The target is human calmodulin-3.

Target sequence: ADQLTEEQIAEFKEAFSLFDKDGDGTITTKELGTVMRSLGQNPTEAELQDMINEVDADGNGTIDFPEFLTMMARKMKDTDSEEEIREAFRVFDKDGNGYISAAELRHVMTNLGEKLTDEEVDEMIREADIDGDGQVNYEEFVQMMTAK

Starting binder: PSFISLMLDFAEPYLIKKYGPKYRYRIKFVVPIGKVLAKIMKSDSLEDAIYITYLVIRGVTKMIKKLQ

Predicted starting complex, target first:
Amino acid sequence: ADQLTEEQIAEFKEAFSLFDKDGDGTITTKELGTVMRSLGQNPTEAELQDMINEVDADGNGTIDFPEFLTMMARKMKDTDSEEEIREAFRVFDKDGNGYISAAELRHVMTNLGEKLTDEEVDEMIREADIDGDGQVNYEEFVQMMTAK
Amino acid sequence: PSFISLMLDFAEPYLIKKYGPKYRYRIKFVVPIGKVLAKIMKSDSLEDAIYITYLVIRGVTKMIKKLQ
């Protein structure tokens, strides 16, 4: 009951692979530095090592995927991620009514620095609006993101 | 901007390329949820960056499957 599904493992692998440019199943300070510089940052070697040390359970200076996956499975069991994800949706839902309107979505997107046209916001609502009522019912998304 | 926010901005075009432009707005809906989650957790660690990226990928995948 506590094991990750094949789908979850594949999704974790995909996320990990954004940091693992060589595809060798590890993340090194060199690879992390390359990713961060491609994003316009310029971390020092000490900063890169600190980031790796935070997750390097073996102390060998790298992060391998199987060991990382074990840590993530434990984190998911020990953390109420459902409530954290729900809290994130509540940032959009100022009224606390369980729905996100186009106006609420546009407001939060602007605060996050996204420059979206009115048409883009309307399309996002239309794509996420499962019920067809012009608003996003996010409780279903919380369940989908946290279900096995 | 935070490291996690930048990583999500990197992941968004990757996902749009992977699934194609017809799912663009579904992807654009889920990514900001990840950015807000990063702020709630008050974290900029690599562990949390990968975890939140995973949650975003999962949300996108589930949304595509449900709305097909």
């Amino acid at each position: 009951a506590d094991q990750l599904t094949e789908e979850q493992i594949a999704e974790f692998k995909e996320a990990f692979s954004l940091f693992d440019k060589d595809g060798d199943g590890t993340i090194t300070t060199k690879e992390l530095g390359t990713v961060m510089r491609s994003l316009g940052q310029n971390p020092t070697e000490a900063e890169l090592q600190d980031m790796i040390n935070e997750v390097d359970a073996d102390g060998n200076g790298t992060i391998d995927f199987p060991e990382f996956l074990t840590m993530m499975a434990r984190k998911m069991k020990d953390t109420d991620s459902e409530e954290e994800i729900r809290e994130a949706f509540r940032v959009f839902d100022k009224d606390g009514n369980g729905y996100i309107s186009a106006a609420e979505l546009r407001h939060v997107m602007t605060n996050l620095g996204e420059k979206l046209t009115d048409e883009e916001v309307d399309e996002m609502i239309r794509e996420a609006d499962i019920d067809g009522d012009g608003q996003v019912n996010y409780e279903e998304f919380v369940q989908m993101m946290t279900a096995k | 901007p935070s490291f996690i926010s930048l990583m999500l901005d990197f992941a968004e075009p990757y996902l749009i390329k992977k699934y194609g432009p017809k799912y663009r707005y579904r992807i654009k809906f889920v990514v900001p949820i990840g950015k807000v989650l990063a702020k709630i957790m008050k974290s900029d660690s690599l562990e949390d960056a990968i975890y939140i990226t995973y949650l975003v990928i999962r949300g996108v995948t589930k949304m595509i499957k449900k709305l097909q």

All structures and binding outcomes described here are computed predictions rather than measurements.

## Round 1: Thr61

The binder's Thr61 only grazes the target's Glu7 and Glu11. What does mutating threonine 61 to arginine do?

Prediction: The modelled interaction gets stronger, and this variant becomes the incumbent, the design that further mutations build on. Arg61 forms a salt bridge with target Glu11, probably because a long, positive side chain reaches an acidic patch that threonine hardly can.

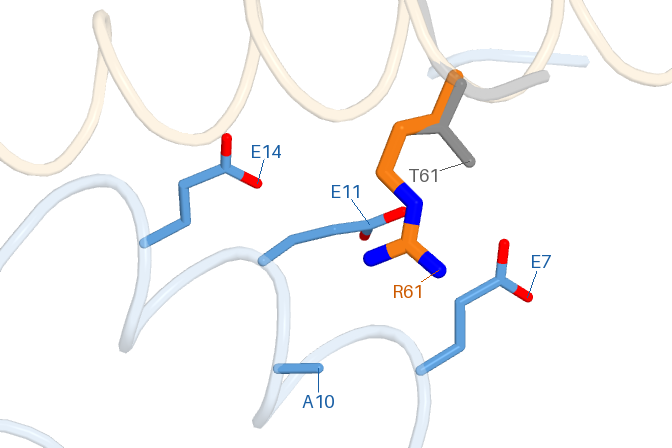
Threonine 61 to arginine, with the old side chain in gray, the new in orange, and target Glu7, Ala10, Glu11 and Glu14 in blue. Here and below, any dashes link polar atoms that lie close in one sampled model; only those that persist from model to model count as bonds in the text.

## Round 2: Met7, Tyr19, Leu67

Binder Met7 rests on target Leu18 and Phe19, Tyr19 brushes target Glu14, and Leu67 meets target Ile130. What follows from changing methionine 7 to phenylalanine, tyrosine 19 to phenylalanine and leucine 67 to lysine?

Prediction: Predicted binding is about the same, so the incumbent stays. Phe7 adds target Val35 and Leu39, Phe19 has no steady partner, and Lys67 trades its hydrophobic contact for hydrogen bonds to the target's backbone. Gains and losses may cancel.

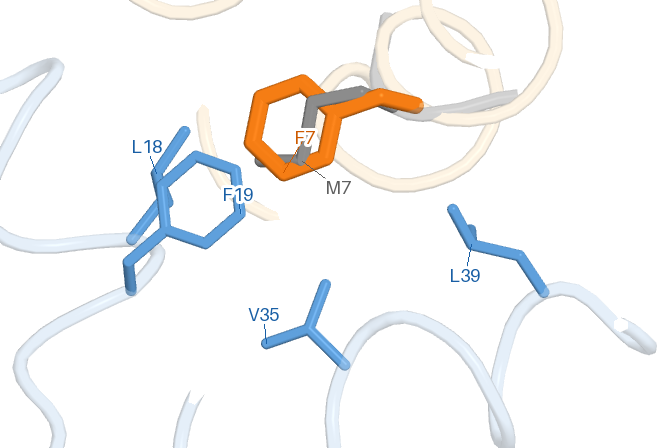
Methionine 7 to phenylalanine, with target Leu18, Phe19, Val35 and Leu39.

## Round 3: Ile40

Binder Ile40 lies against target Glu87 and Ala88. Does changing isoleucine 40 to leucine matter?

Prediction: The variant comes out level and is not kept. Leu40 holds the same partners and adds target Val91, suggesting that either aliphatic shape fits.

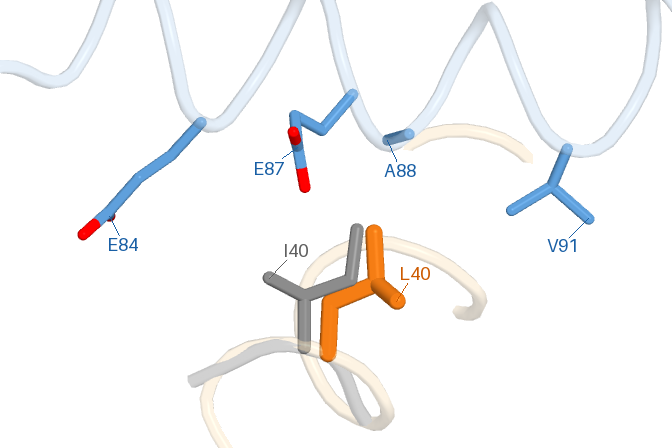
Isoleucine 40 to leucine, with target Glu87, Ala88 and Val91.

## Round 4: Asp44, Ile50, Lys62

The binder's loop residue Asp44 has no steady target contact. Ile50 sits among target Ala15, Phe16, Phe19 and Phe68, while Lys62 pairs with target Glu7 and touches Met144. How do aspartate 44 to leucine, isoleucine 50 to tyrosine and lysine 62 to glutamate fare?

Prediction: Together they are expected to hurt, and are dropped. Glu62 replaces a salt bridge with negative charge near target Glu7 and Glu11, and Tyr50 brings a hydroxyl into a hydrophobic pocket. Either could be costly, but neither is tested alone.

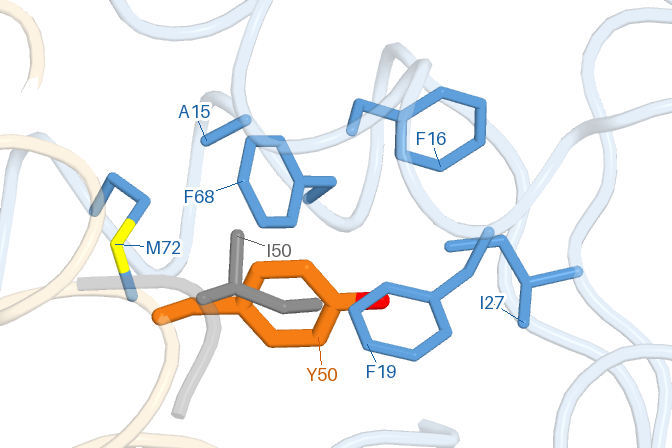
Isoleucine 50 to tyrosine, with target Ala15, Phe16, Phe19, Phe68 and Met72.

## Round 5: Arg26

Binder Arg26 makes a salt bridge with target Glu127. What happens on mutating arginine 26 to leucine?

Prediction: The modelled interaction hardly changes, and Arg26 stays. Leu26 contacts target Glu127, Ala128 and Phe141, and its backbone hydrogen-bonds to that glutamate, perhaps making up for the lost charge pair.

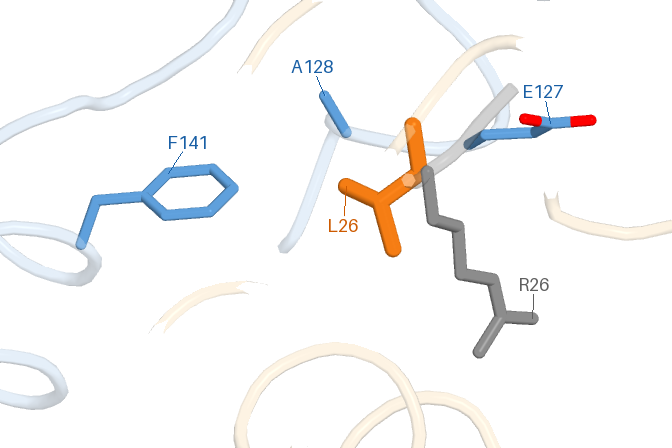
Arginine 26 to leucine, with target Glu127, Ala128 and Phe141.

## Round 6: Pro32, Glu47

Binder Pro32 touches target Met109, and binder Glu47 lies on target Val55 and Met72 while pairing with Lys75. What about proline 32 to isoleucine with glutamate 47 to methionine?

Prediction: This is neither a better nor a poorer predicted binder, and the incumbent stands. Ile32 adds target Phe92 and Met124, while Met47 adds target Met71 but gives up the salt bridge. Contacts lost elsewhere may offset the extra packing.

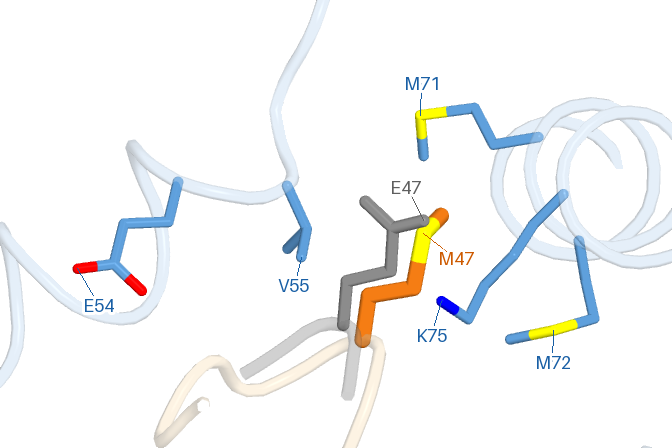
Glutamate 47 to methionine, with target Val55, Met71, Met72 and Lys75.

## Round 7: Val36, Lys62

Binder Val36 nestles against target Ala88, Val91 and Phe92, and Lys62 contacts target Glu7 and Met144. What is the effect of valine 36 to glutamine plus lysine 62 to asparagine?

Prediction: Predicted binding is weaker, so both are discarded. Gln36 puts a polar amide against the same hydrophobic patch. Asn62 hydrogen-bonds to the backbone of target Met144 but loses the salt bridge to Glu7. Either change could explain the decline.

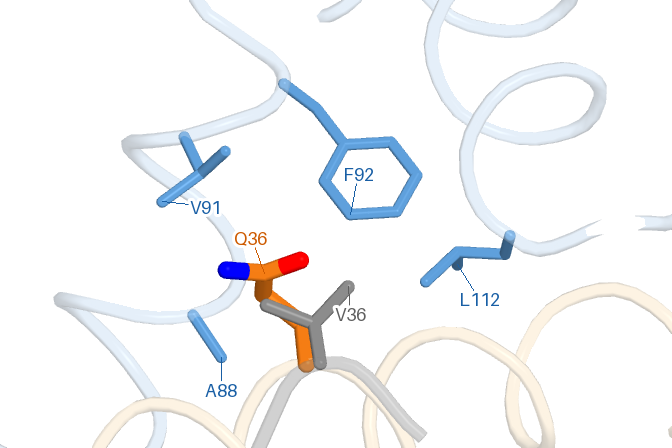
Valine 36 to glutamine, with target Ala88, Val91, Phe92 and Leu112.

## Round 8: Thr53, Leu55

Binder Thr53 touches target Ala15, and Leu55 touches target Ile85. Where do threonine 53 to isoleucine and leucine 55 to tyrosine lead?

Prediction: The pair comes out ahead in the prediction and joins the incumbent. Ile53 extends to target Leu18 and Phe19, while Tyr55 keeps target Ile85, adds Met145 and hydrogen-bonds to Ser81. Both plausibly fill their sites more fully, though their shares cannot be separated.

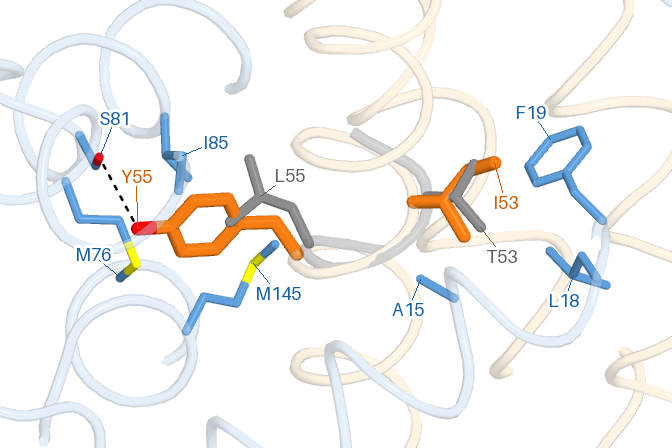
Threonine 53 to isoleucine and leucine 55 to tyrosine, with target Ala15, Leu18, Phe19, Ser81, Ile85 and Met145.

## Round 9: Ala11, Met41, Tyr51

Binder Ala11 skims target Leu18, and Met41 skims target Lys75 and Glu84. Tyr51 lies on target Met72 and Lys75 and hydrogen-bonds to Ser81. What comes of alanine 11 to glutamate, methionine 41 to arginine and tyrosine 51 to glutamate?

Prediction: This is a far poorer predicted binder and is rejected. It cannot be placed reliably on the target, so there are no new contacts to interpret. Losing an aromatic ring and putting charges near hydrophobic surfaces are possible causes.

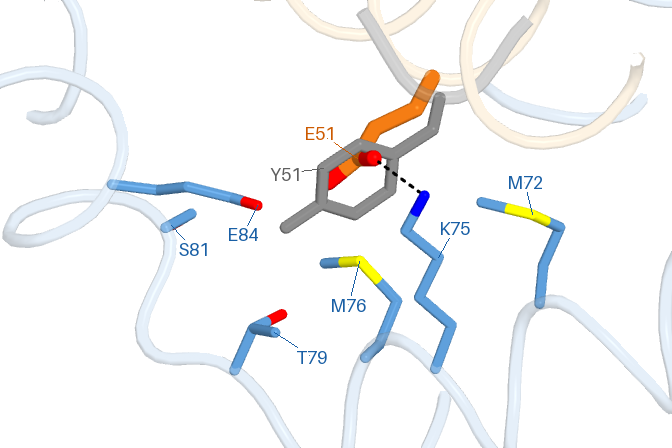
Tyrosine 51 to glutamate, with target Met72, Lys75, Ser81 and Glu84.

## Round 10: Ile40

Binder Ile40 still meets target Glu87 and Ala88. With Ile53 and Tyr55 now in the binder, how does isoleucine 40 to leucine do?

Prediction: Predicted binding is again essentially unchanged, and Ile40 stays. Leu40 reaches target Val91 as before, a contact that seems to bring little net benefit.

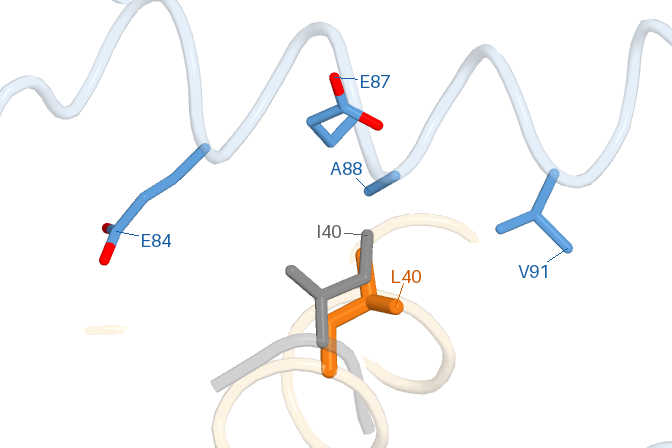
Isoleucine 40 to leucine, with target Glu84, Glu87, Ala88 and Val91.

## Round 11: Phe3, Leu6, Tyr25

Binder Phe3 contacts target Leu32, Met36 and Met51; Leu6 contacts target Leu39 and Gln41; and Tyr25 spans target Glu120, Glu123, Met124 and Glu127. What do phenylalanine 3 to tyrosine, leucine 6 to valine and tyrosine 25 to alanine do?

Prediction: The modelled interaction holds steady, and none is retained. Tyr3 loses target Leu32 but hydrogen-bonds to the target's Glu47, Val6 adds target Met36, and Ala25 loses target Glu120. These positions appear tolerant, although opposing effects could be hidden.

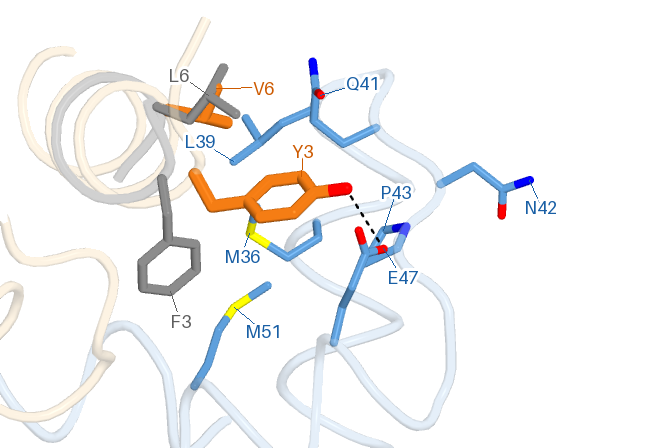
Phenylalanine 3 to tyrosine and leucine 6 to valine, with target Met36, Leu39, Gln41, Glu47 and Met51.

## Round 12: Val30, Met41, Glu47

Binder Val30 just reaches target Met145, Met41 grazes target Lys75 and Glu84, and binder Glu47 rests on target Val55 and Met72. How do valine 30 to phenylalanine, methionine 41 to leucine and glutamate 47 to methionine compare with the incumbent?

Prediction: The combination is expected to help, and all three carry forward. Phe30 settles against target Phe141 and Met145, Met47 adds target Glu54, Met71 and Lys75, and Leu41 stays peripheral. Fuller hydrophobic packing is the likely reason. Met47 gave no gain alongside Ile32 in round 6, so its own contribution is uncertain.

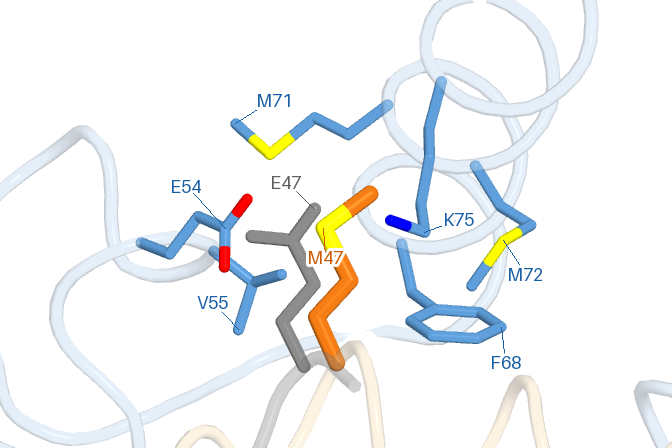
Glutamate 47 to methionine, with target Glu54, Val55, Met71, Met72 and Lys75.

## Round 13: Tyr25

Binder Tyr25 now lies along target Glu120, Glu123 and Met124. What results from tyrosine 25 to proline?

Prediction: The two designs roughly tie in the prediction, and Tyr25 remains. Pro25 touches target Glu123 and Glu127. As with alanine earlier, the ring seems dispensable.

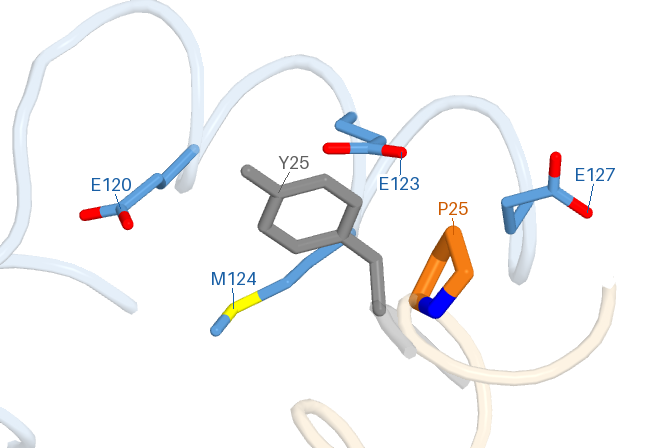
Tyrosine 25 to proline, with target Glu120, Glu123, Met124 and Glu127.

## Round 14: Arg26, Tyr54

Binder Arg26 pairs with target Glu127, while Tyr54 hydrogen-bonds to target Gln8 and contacts Glu11, Phe12 and Met76. What happens with arginine 26 to asparagine and tyrosine 54 to phenylalanine?

Prediction: The modelled interaction gets weaker, and the incumbent stays. Phe54 keeps the packing without the hydrogen bond, and Asn26 swaps its salt bridge and packing for a hydrogen bond to the target's backbone. Since leucine was tolerated at 26, the missing hydroxyl is a suspect, but asparagine also lacks leucine's compensating contacts.

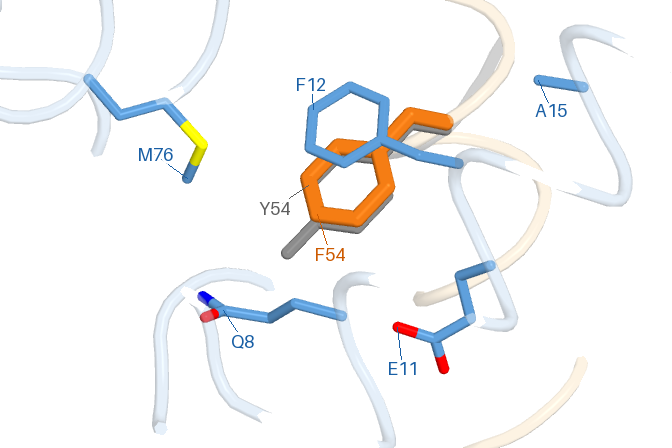
Tyrosine 54 to phenylalanine, with target Gln8, Glu11, Phe12 and Met76.

## Round 15: Ala11, Ile50, Arg61

Binder Ala11 brushes target Leu18, Ile50 sits among target Ala15, Phe16, Phe19 and Phe68, and Arg61 pairs with target Glu7 and Glu11. What follows from alanine 11 to leucine, isoleucine 50 to phenylalanine and arginine 61 to threonine?

Prediction: Predicted binding is much the same, so none is adopted. Leu11 stays marginal, Phe50 exchanges target Phe16 for Met72, and Thr61 loses the salt bridges. Given round 1, the other mutations may be compensating for arginine's removal, or Arg61 may matter less in this background.

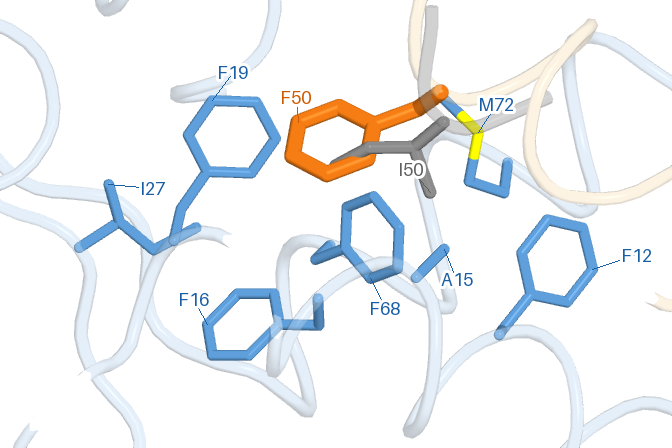
Isoleucine 50 to phenylalanine, with target Ala15, Phe16, Phe19, Phe68 and Met72.

## What the predictions favor

The best design is the round 12 incumbent, carrying Phe30, Leu41, Met47, Ile53, Tyr55 and Arg61. It is a far better predicted binder than the start, and its interface is modelled with moderate confidence.

Final binder: PSFISLMLDFAEPYLIKKYGPKYRYRIKFFVPIGKVLAKILKSDSLMDAIYIIYYVIRGVRKMIKKLQ

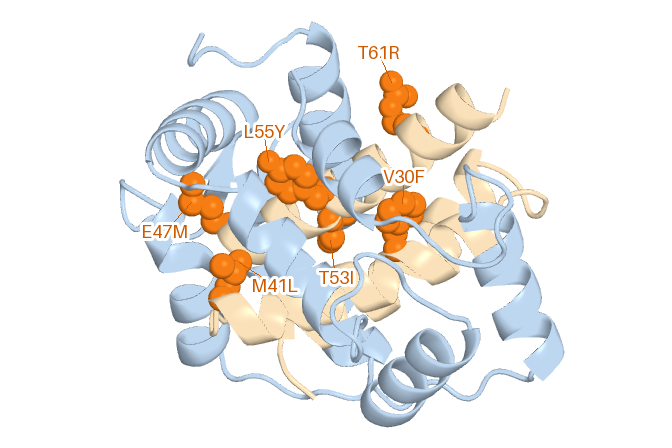
The final complex, with the target in pale blue, the binder in pale orange, and side chains that differ from the start as orange spheres.

The predictions favor hydrophobic side chains against both lobes of calmodulin. Binder Met47, Ile50 and Ile53 face the N-terminal lobe, as do Phe3, Met7 and the untested Phe10 and Leu46. Binder Phe30 and Val36 face the C-terminal lobe, with the untested Phe29 and Ile33. Tyrosines suit binder positions 51, 54 and 55, where they combine packing with hydrogen bonds, and positive side chains at 58, 61 and 62 complement target Glu7 and Glu11. Binder position 25 tolerates smaller residues, and 40 accepts isoleucine or leucine.

The changes to avoid are inferred from combined mutations, so each is tentative: losing the positive charge at binder position 62, adding polar groups at 36 or 50, removing the hydroxyl at 54 while placing asparagine at 26, and above all introducing charges at 11, 41 and 51 together.